Q: The target is the L-amino acid N-acyltransferase YncA from Marininema: MIIRKATIDDTSNIAKVQVESWRSTYSGFIPADYLDSLSLSEKEALWHKVISANKSSTYVVEIPSHQVIGFVNGGPEQTGAFPYSHELYAIYILKEYQQQGLGIRLFQELAKDGIHSFVVWVLAQNPSREFYKYLGGRKIATEMVTIGGVNLEEVAYGITLTKMK

The starting minibinder is: QSLDEIDPFALKSVLRYLRVYAEGSVIKIFDDDDDDDGASEMSRETALRRVIAILRNQFGSDYEEILEQAIEEVEKEQQ

Predicted starting complex, target first:
């Protein structure tokens, strides 16, 4: 498996990973009709814009067949609402490739770009929030959001990577 | 100038804080570990100030037209 910086040629594959990961991760608490309505073309347009702007860092994980099976994106924290310079905007790994240390490896690539102090927003019911707690994440905010007609809690974690023990 | 020209990640933050300002959404802020005694709520004034700062940075003096578009977007979500 290879971890490398994304290019605009990866836009379609990144969008696919995101949509598939949403469906596999959220199928227990986000309504199925909402997940079925996710637009691959809208996500392709989003990631084309993000990568083309080059204002954030994006890395992909690819297998020897050149299939992208995971990605990470992070950049500046836009609001100034928290004492963290950056934000983890997205991290997704296809279910069959999870629990193999790829999340840590992707995260380490962002840290090499200087992203070492960041906020991440995660749904409270998302099992992946345990990963952020493991990294020493501190709960800094919560918000109720409505997705597909259901009210869900979103939690913000603040993480500083000075030491992970 | 159109709201669709905003940086996508800034848009997410704009809409989050506009829900506080315009729709009464609550963002709880924690100063310590997730101790309930340390929680406070983001004020409507703070939420609006942060939205305006983001929009001024991206649209300059045209930010008021974009702010109106963003408020309309948040209000449509309630219908």
């Amino acid at each position: 498996m290879i971890i490398r910086k994304a290019t605009i040629d990866d836009t379609s594959n990144i969008a696919k990973v995101q949509v598939e990961s949403w469906r596999s991760t959220y199928s227990g608490f986000i309504p199925a009709d909402y997940l079925d309505s996710l637009s691959l073309s809208e996500k392709e347009a989003l990631w084309h814009k993000v990568i083309s702007a080059n204002k954030s860092s994006t890395y992909v994980v690819e297998i020897p067949s050149h299939q992208v099976i995971g990605f990470v994106n992070g950049g500046p924290e836009q609001t100034g609402a928290f004492p963290y310079s950056h934000e983890l905007y997205a991290i997704y790994i296809l279910k069959e490739y999870q629990q193999q240390g790829l999340g840590i490896r992707l995260f380490q690539e962002l840290a090499k770009d200087g992203i070492h102090s960041f906020v991440v927003w995660v749904l409270a019911q998302n099992p992946s929030r345990e990963f952020y707690k493991y990294l020493g994440g501190r709960k800094i905010a919560t918000e109720m959001v409505t997705i597909g007609g259901v009210n869900l809690e979103e939690v913000a974690y603040g993480i500083t990577l000075t030491k992970m023990k | 100038q159109s709201l669709d020209e905003i940086d996508p990640f800034a848009l997410k933050s704009v809409l989050r804080y506009l829900r506080v300002y315009a729709e009464g959404s609550v963002i709880k802020i924690f100063d310590d570990d997730d101790d309930d005694d340390g929680a406070s709520e983001m004020s409507r004034e703070t939420a609006l100030r942060r939205v305006i700062a983001i929009l001024r940075n991206q649209f300059g003096s045209d930010y008021e037209e974009i702010l109106e578009q963003a408020i309309e977007e948040v209000e449509k979500e309630q219908q």

A: All structures and binding outcomes here are computed predictions, not measurements.

Q: The first step is E5D+F30Y. Binder Glu5 grazes target Lys49, while Phe30 lies along the target strand from Lys139 to Thr142. Is this a stronger or weaker candidate?

A: Stronger, by prediction, so it becomes the incumbent, the design that further swaps build on. Tyr30 keeps the packing and the backbone bond to target Ile140, and adds a hydrogen bond to Thr142. That may help, though Asp5, still only grazing, arrives with it.

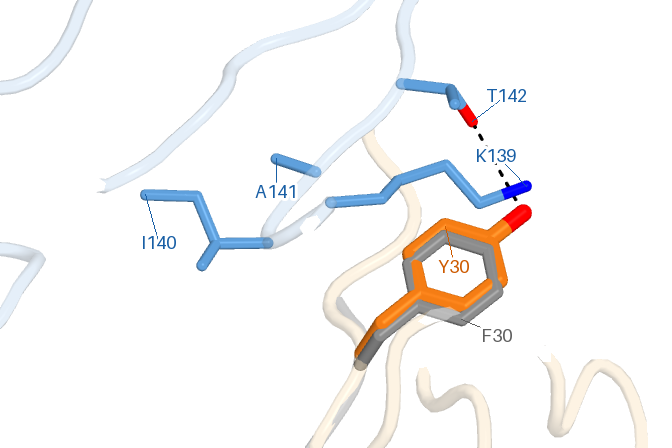
F30Y is shown against target Lys139 to Thr142, with the old side chain gray, the new orange and target residues blue. Here and below, any dashes link polar atoms that lie close in one sampled model; only those that persist from model to model count as bonds in the text.

Q: In the binder's first helix, Ser13 brushes target Gln78 and Thr79, and Ala22 makes no lasting contact. Does S13R+A22L disrupt association?

A: Yes, predicted association suffers, and both swaps are dropped. Arg13 forms a salt bridge with target Glu87, but binder Asp7 and Arg19 lose their bonds to target Gln78 and Glu143. The bulkier side chain may unsettle its neighbours.

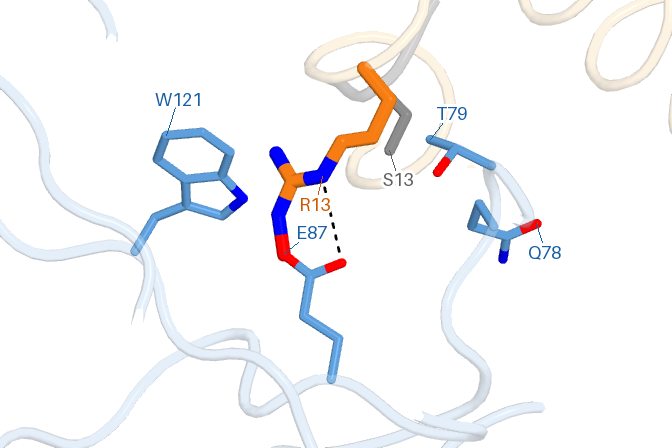
S13R is shown near target Gln78, Thr79 and Glu87.

Q: Binder Arg16, on that helix, rests against target Trp121 and forms salt bridges with Glu143 and Glu154. After R16Y, is binding more or less avid?

A: Far less avid, by prediction, so Arg16 stays. The variant cannot be placed reliably, but tyrosine lacks the charge that presumably suits those glutamates.

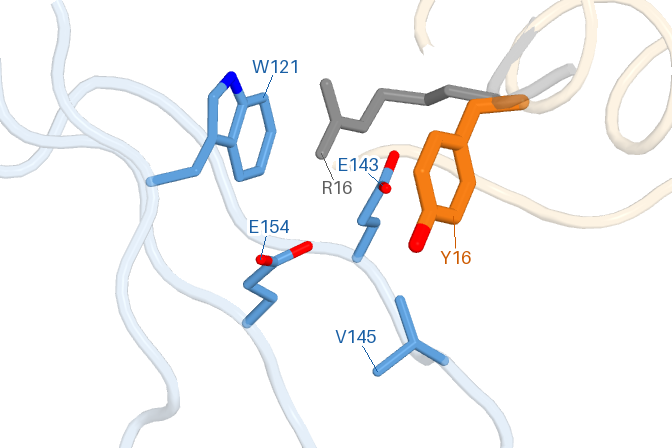
R16Y is shown near target Trp121, Glu143 and Glu154.

Q: Binder Pro8 nestles against target Leu46 and Lys49, while loop residue Asp33 meets target Arg138 and bonds to Lys139's backbone. Is P8A+D33E stronger or weaker?

A: Weaker, as modelled, and the incumbent stands. Ala8 only skims target Leu46, and Glu33 loses the backbone bond. Either loss could matter.

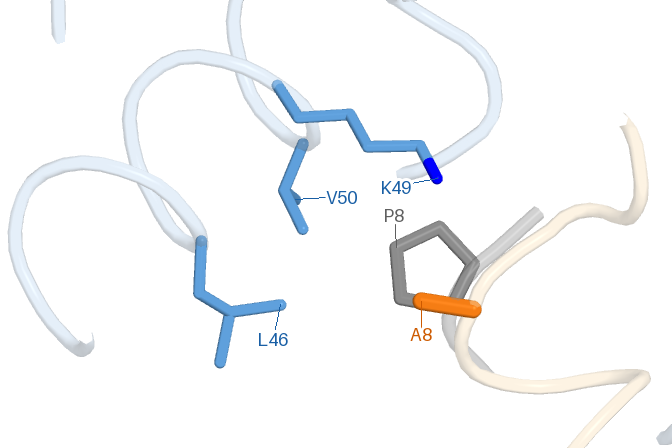
P8A is shown beside target Leu46, Lys49 and Val50.

Q: Binder Ile27, in a loop, leans on target Glu143. Does I27R disrupt association?

A: Yes, severely in the prediction, so Ile27 stays. No dependable pose emerges to explain why, but a nearby glutamate evidently does not guarantee that arginine fits.

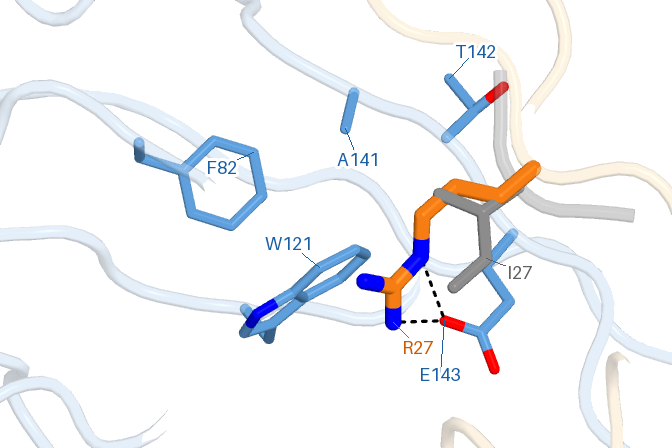
I27R is shown among target Phe82, Trp121 and Glu143.

Q: Binder Lys28 pairs its strand backbone with target Thr142, and Asp33 contacts target Arg138 and Lys139. After K28S+D33E, is binding more or less avid?

A: Less avid, by prediction, and neither swap is kept. Ser28 preserves the pairing, but Glu33 loses the Lys139 bond, and binder Asp7 and Arg19 again lose theirs. D33E features in two setbacks, though neither isolates it.

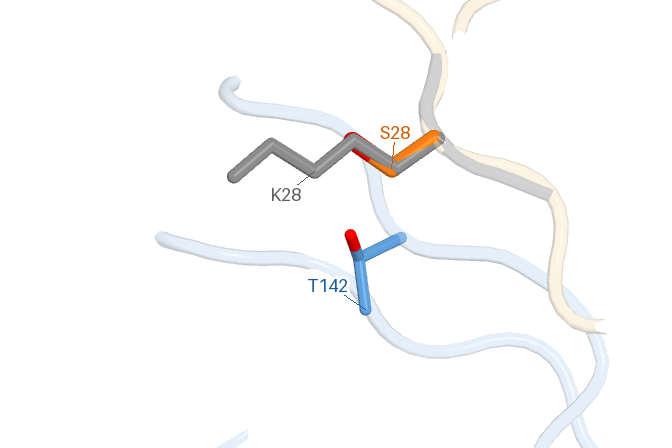
K28S is shown opposite target Thr142.

Q: Arg50, in the binder's second helix, hydrogen-bonds to the backbone of target Gly80. Would R50Y be stronger or weaker?

A: Stronger, as computed, making it the incumbent. Tyr50 settles against target Ala81, although the Gly80 bond goes, as do hydrogen bonds from binder Asp7 and Tyr17. This target loop may reward a ring's packing more than those polar links.

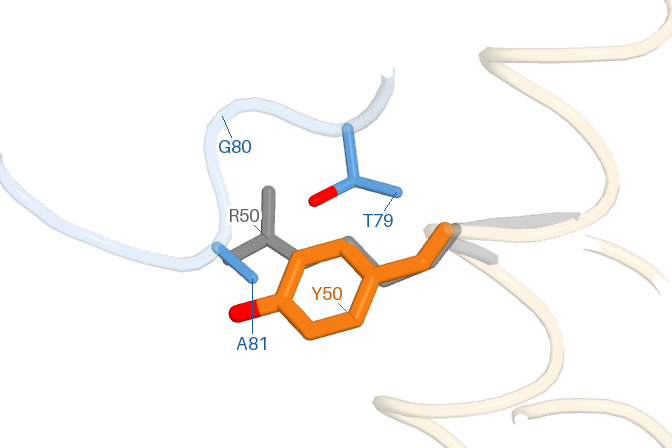
R50Y is shown beside target Thr79, Gly80 and Ala81.

Q: Binder loop residues Asp5 and Asp33 now just brush target Lys49 and Arg138, respectively. Does D5I+D33Y disrupt association?

A: Yes, predicted association falls sharply, and both aspartates stay. There is no trustworthy pose. Removing negative charges near positive target residues might cost attraction even without close contact.

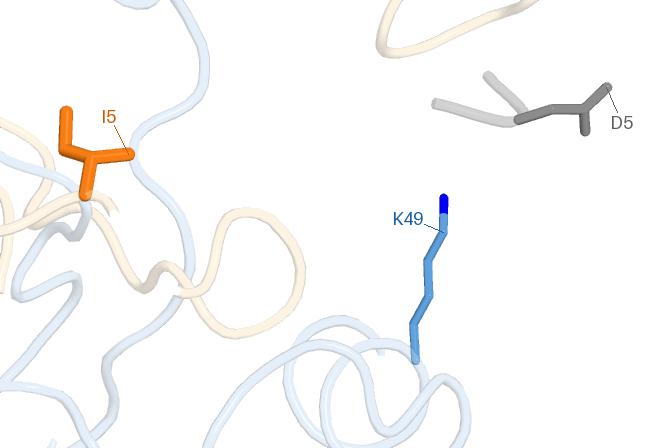
D5I is shown near target Lys49, with the variant laid onto the earlier design's pose.

Q: Binder Arg16 still engages target Trp121, Glu143 and Glu154. After R16Y on this incumbent, is binding more or less avid?

A: Again far less avid in the model, so it is discarded. Tyr16 lies against target Trp121 and Glu143, but both salt bridges vanish, along with binder Arg19's. Packing apparently cannot replace charge here.

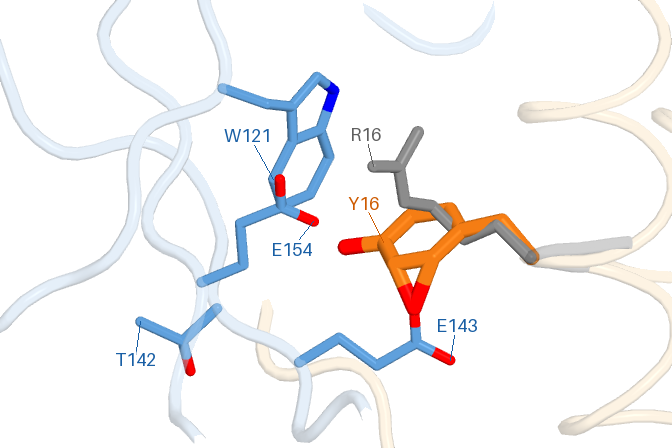
R16Y is shown with target Trp121, Thr142, Glu143 and Glu154.

Q: Binder Ser13 lightly touches target Gln78, Thr79 and Glu87. Is S13A a stronger or weaker candidate?

A: Stronger, by prediction, and it joins the incumbent. Ala13 still grazes Gln78 and Thr79, while binder Asp36 gains a salt bridge to target Lys139. Alanine may stabilize the helix while staying small, unlike the earlier arginine.

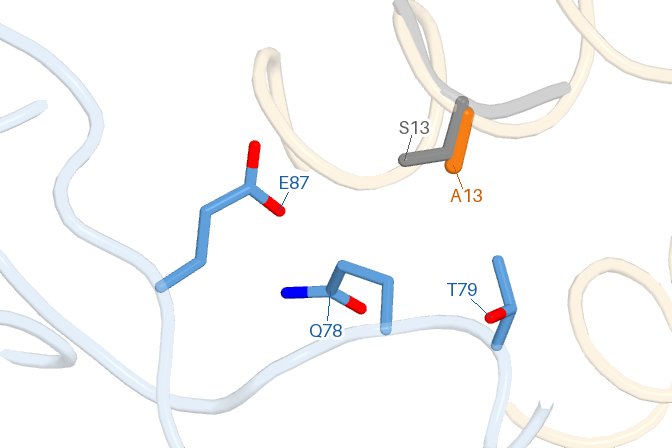
S13A is shown near target Gln78, Thr79 and Glu87.

Q: Binder Arg19 forms a salt bridge with target Glu143, and Tyr30 covers target Lys139 to Thr142. Does R19H+Y30S disrupt association?

A: Yes, greatly, as modelled, and the incumbent holds. His19 has no stable contact, and Ser30 retains only its packing and backbone bond with target Ile140. Losing the charge, the ring or both could be responsible.

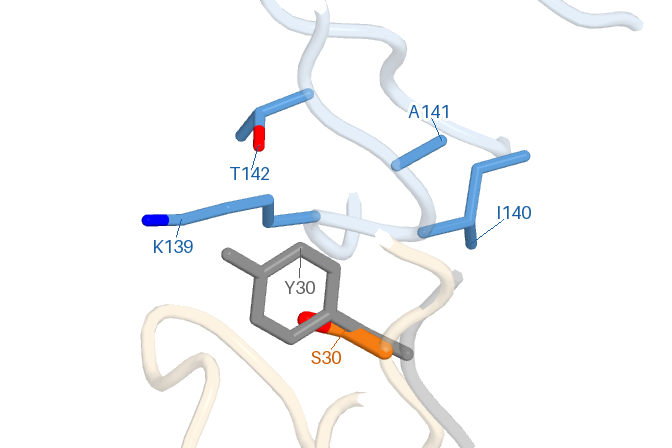
Y30S is shown along target Lys139 to Thr142.

Q: Binder Lys28 pairs with target Thr142, and Tyr50 rests on target Ala81. After K28R+Y50R, is binding more or less avid?

A: Less avid, by prediction, so neither carries forward. Arg28 keeps the pairing, and Arg50 regains the bond to target Gly80 while touching Ala81. Hydrogen bonds also appear elsewhere, so the contacts don't explain the decline, though it fits tyrosine's earlier advantage.

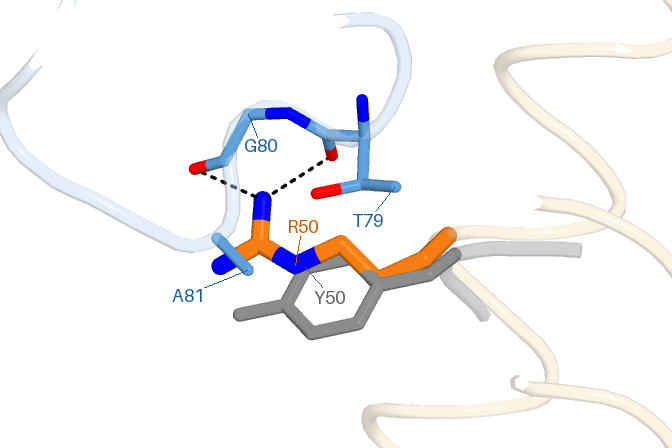
Y50R is shown beside target Thr79, Gly80 and Ala81.

Q: In the binder's second helix, Ile54 presses on target Gln78 and Thr79, while Arg56 has no persistent contact. Is I54V+R56K stronger or weaker?

A: Stronger, as computed, and both enter the incumbent. Val54 keeps the same partners and Lys56 gains none, leaving the improvement unexplained. Perhaps the smaller valine fits more comfortably.

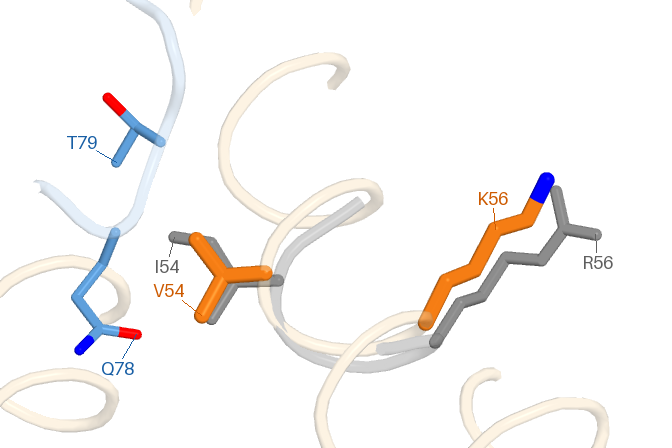
I54V+R56K is shown with target Gln78 and Thr79.

Q: Binder Ile6 bonds through its backbone to target Lys49, and Arg16 bridges target Glu143 and Glu154. Does I6V+R16I disrupt association?

A: Yes, the predicted loss is large, and both are dropped. Val6 loses its bond, Ile16 hardly reaches Glu143, and binder Arg19's bridge disappears. A new bond from binder Ser25 to target Met144 doesn't compensate. This fits a need for Arg16, though I6V may contribute.

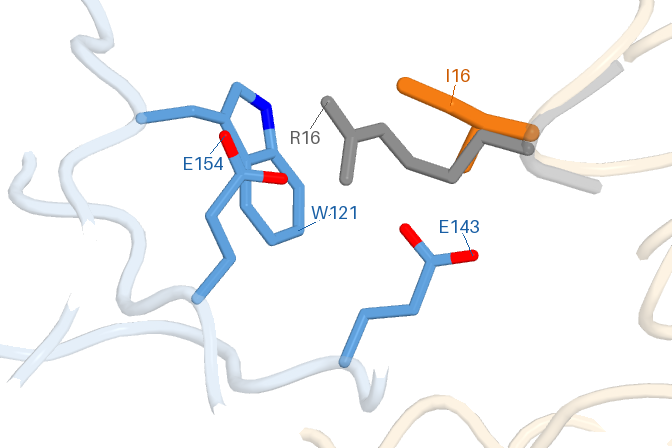
R16I is shown near target Trp121, Glu143 and Glu154.

Q: Binder Phe9 sits among target Trp47, Val50, Asn73 and Tyr89, and binder Tyr50 against target Thr79 and Ala81. After F9Y+Y50Q, is binding more or less avid?

A: Far less avid, by prediction, so the incumbent remains. Tyr9 hydrogen-bonds to Asn73 but loses Trp47, and Gln50 loses Thr79. The largely hydrophobic pocket may tolerate a hydroxyl poorly, but the two effects cannot be separated.

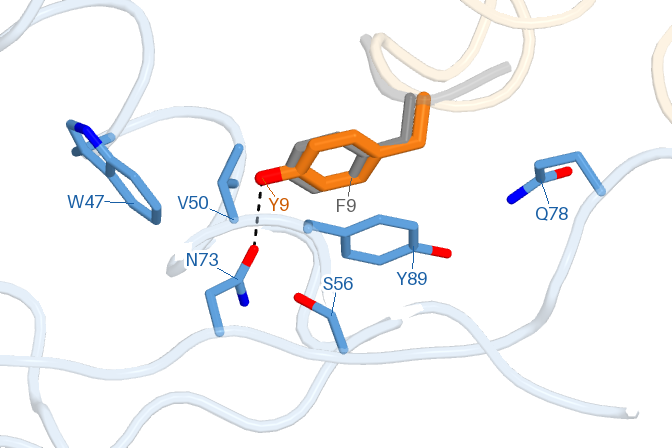
F9Y is shown among target Trp47, Val50, Asn73 and Tyr89.

Q: Binder Ala39 lies in a loop without lasting target contact. Would A39P be stronger or weaker?

A: Neither; predicted binding looks about equivalent, and Ala39 stays. Proline makes no steady contact either, which probably explains the indifference.

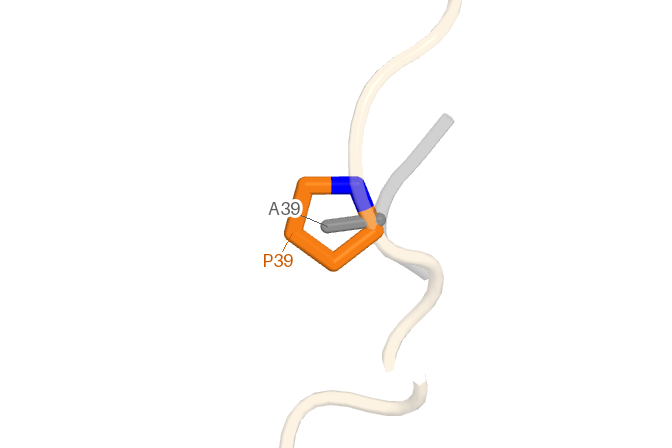
A39P is shown with no target residue close enough to draw.

Q: Binder Val54 rests against target Gln78 and Thr79. Does V54Q disrupt association?

A: Yes, heavily, as modelled, so valine stays. Gln54 only skims Gln78, and binder Tyr50 loses its contact with target Thr79. A longer, polar side chain seems to fit here less well than branched, hydrophobic valine or isoleucine.

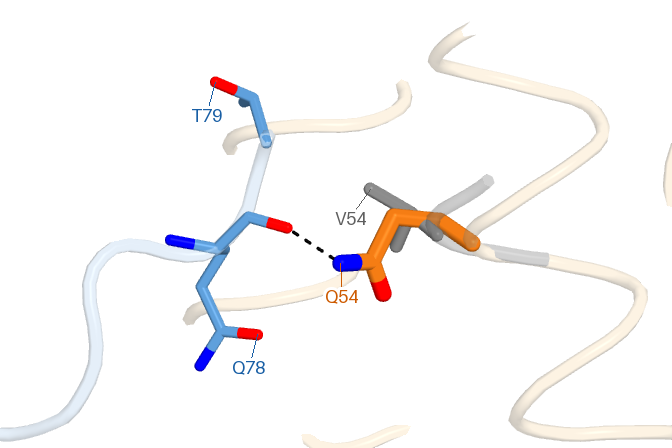
V54Q is shown beside target Gln78 and Thr79.

Q: Which design is best overall?

A: The incumbent carrying E5D+S13A+F30Y+R50Y+I54V+R56K, predicted to bind far better than the start, with a confidently modelled interface: QSLDDIDPFALKAVLRYLRVYAEGSVIKIYDDDDDDDGASEMSRETALRYVIAVLKNQFGSDYEEILEQAIEEVEKEQQ

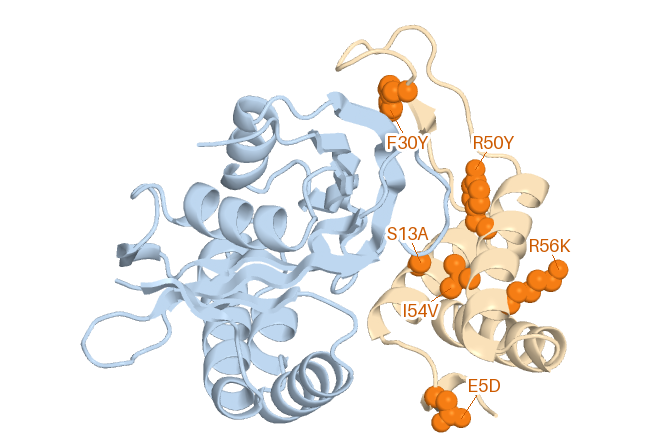
The final complex is shown with the target pale blue, the binder pale orange and side chains that differ from the start as orange spheres.

Q: What does this target want from a binder?

A: The predictions favor arginine at binder position 16, facing target Glu143 and Glu154, probably supported by binder Arg19. They favor a binder strand paired with target Ile140 and Thr142, with an aromatic ring at binder position 30 and isoleucine just before the strand at 27. Against the target loop from Gln78 to Ala81, they favor a small Ala13, an aromatic Tyr50 and a compact, hydrophobic Val54. Paired swaps suggest, less surely, keeping binder Pro8 and Phe9 for packing, and the aspartates at 5 and 33.

They disfavor removing the charge at binder position 16, or placing arginine at 27 or glutamine at 54. A new hydrogen bond or salt bridge is no assurance of better predicted binding, especially when existing contacts are lost.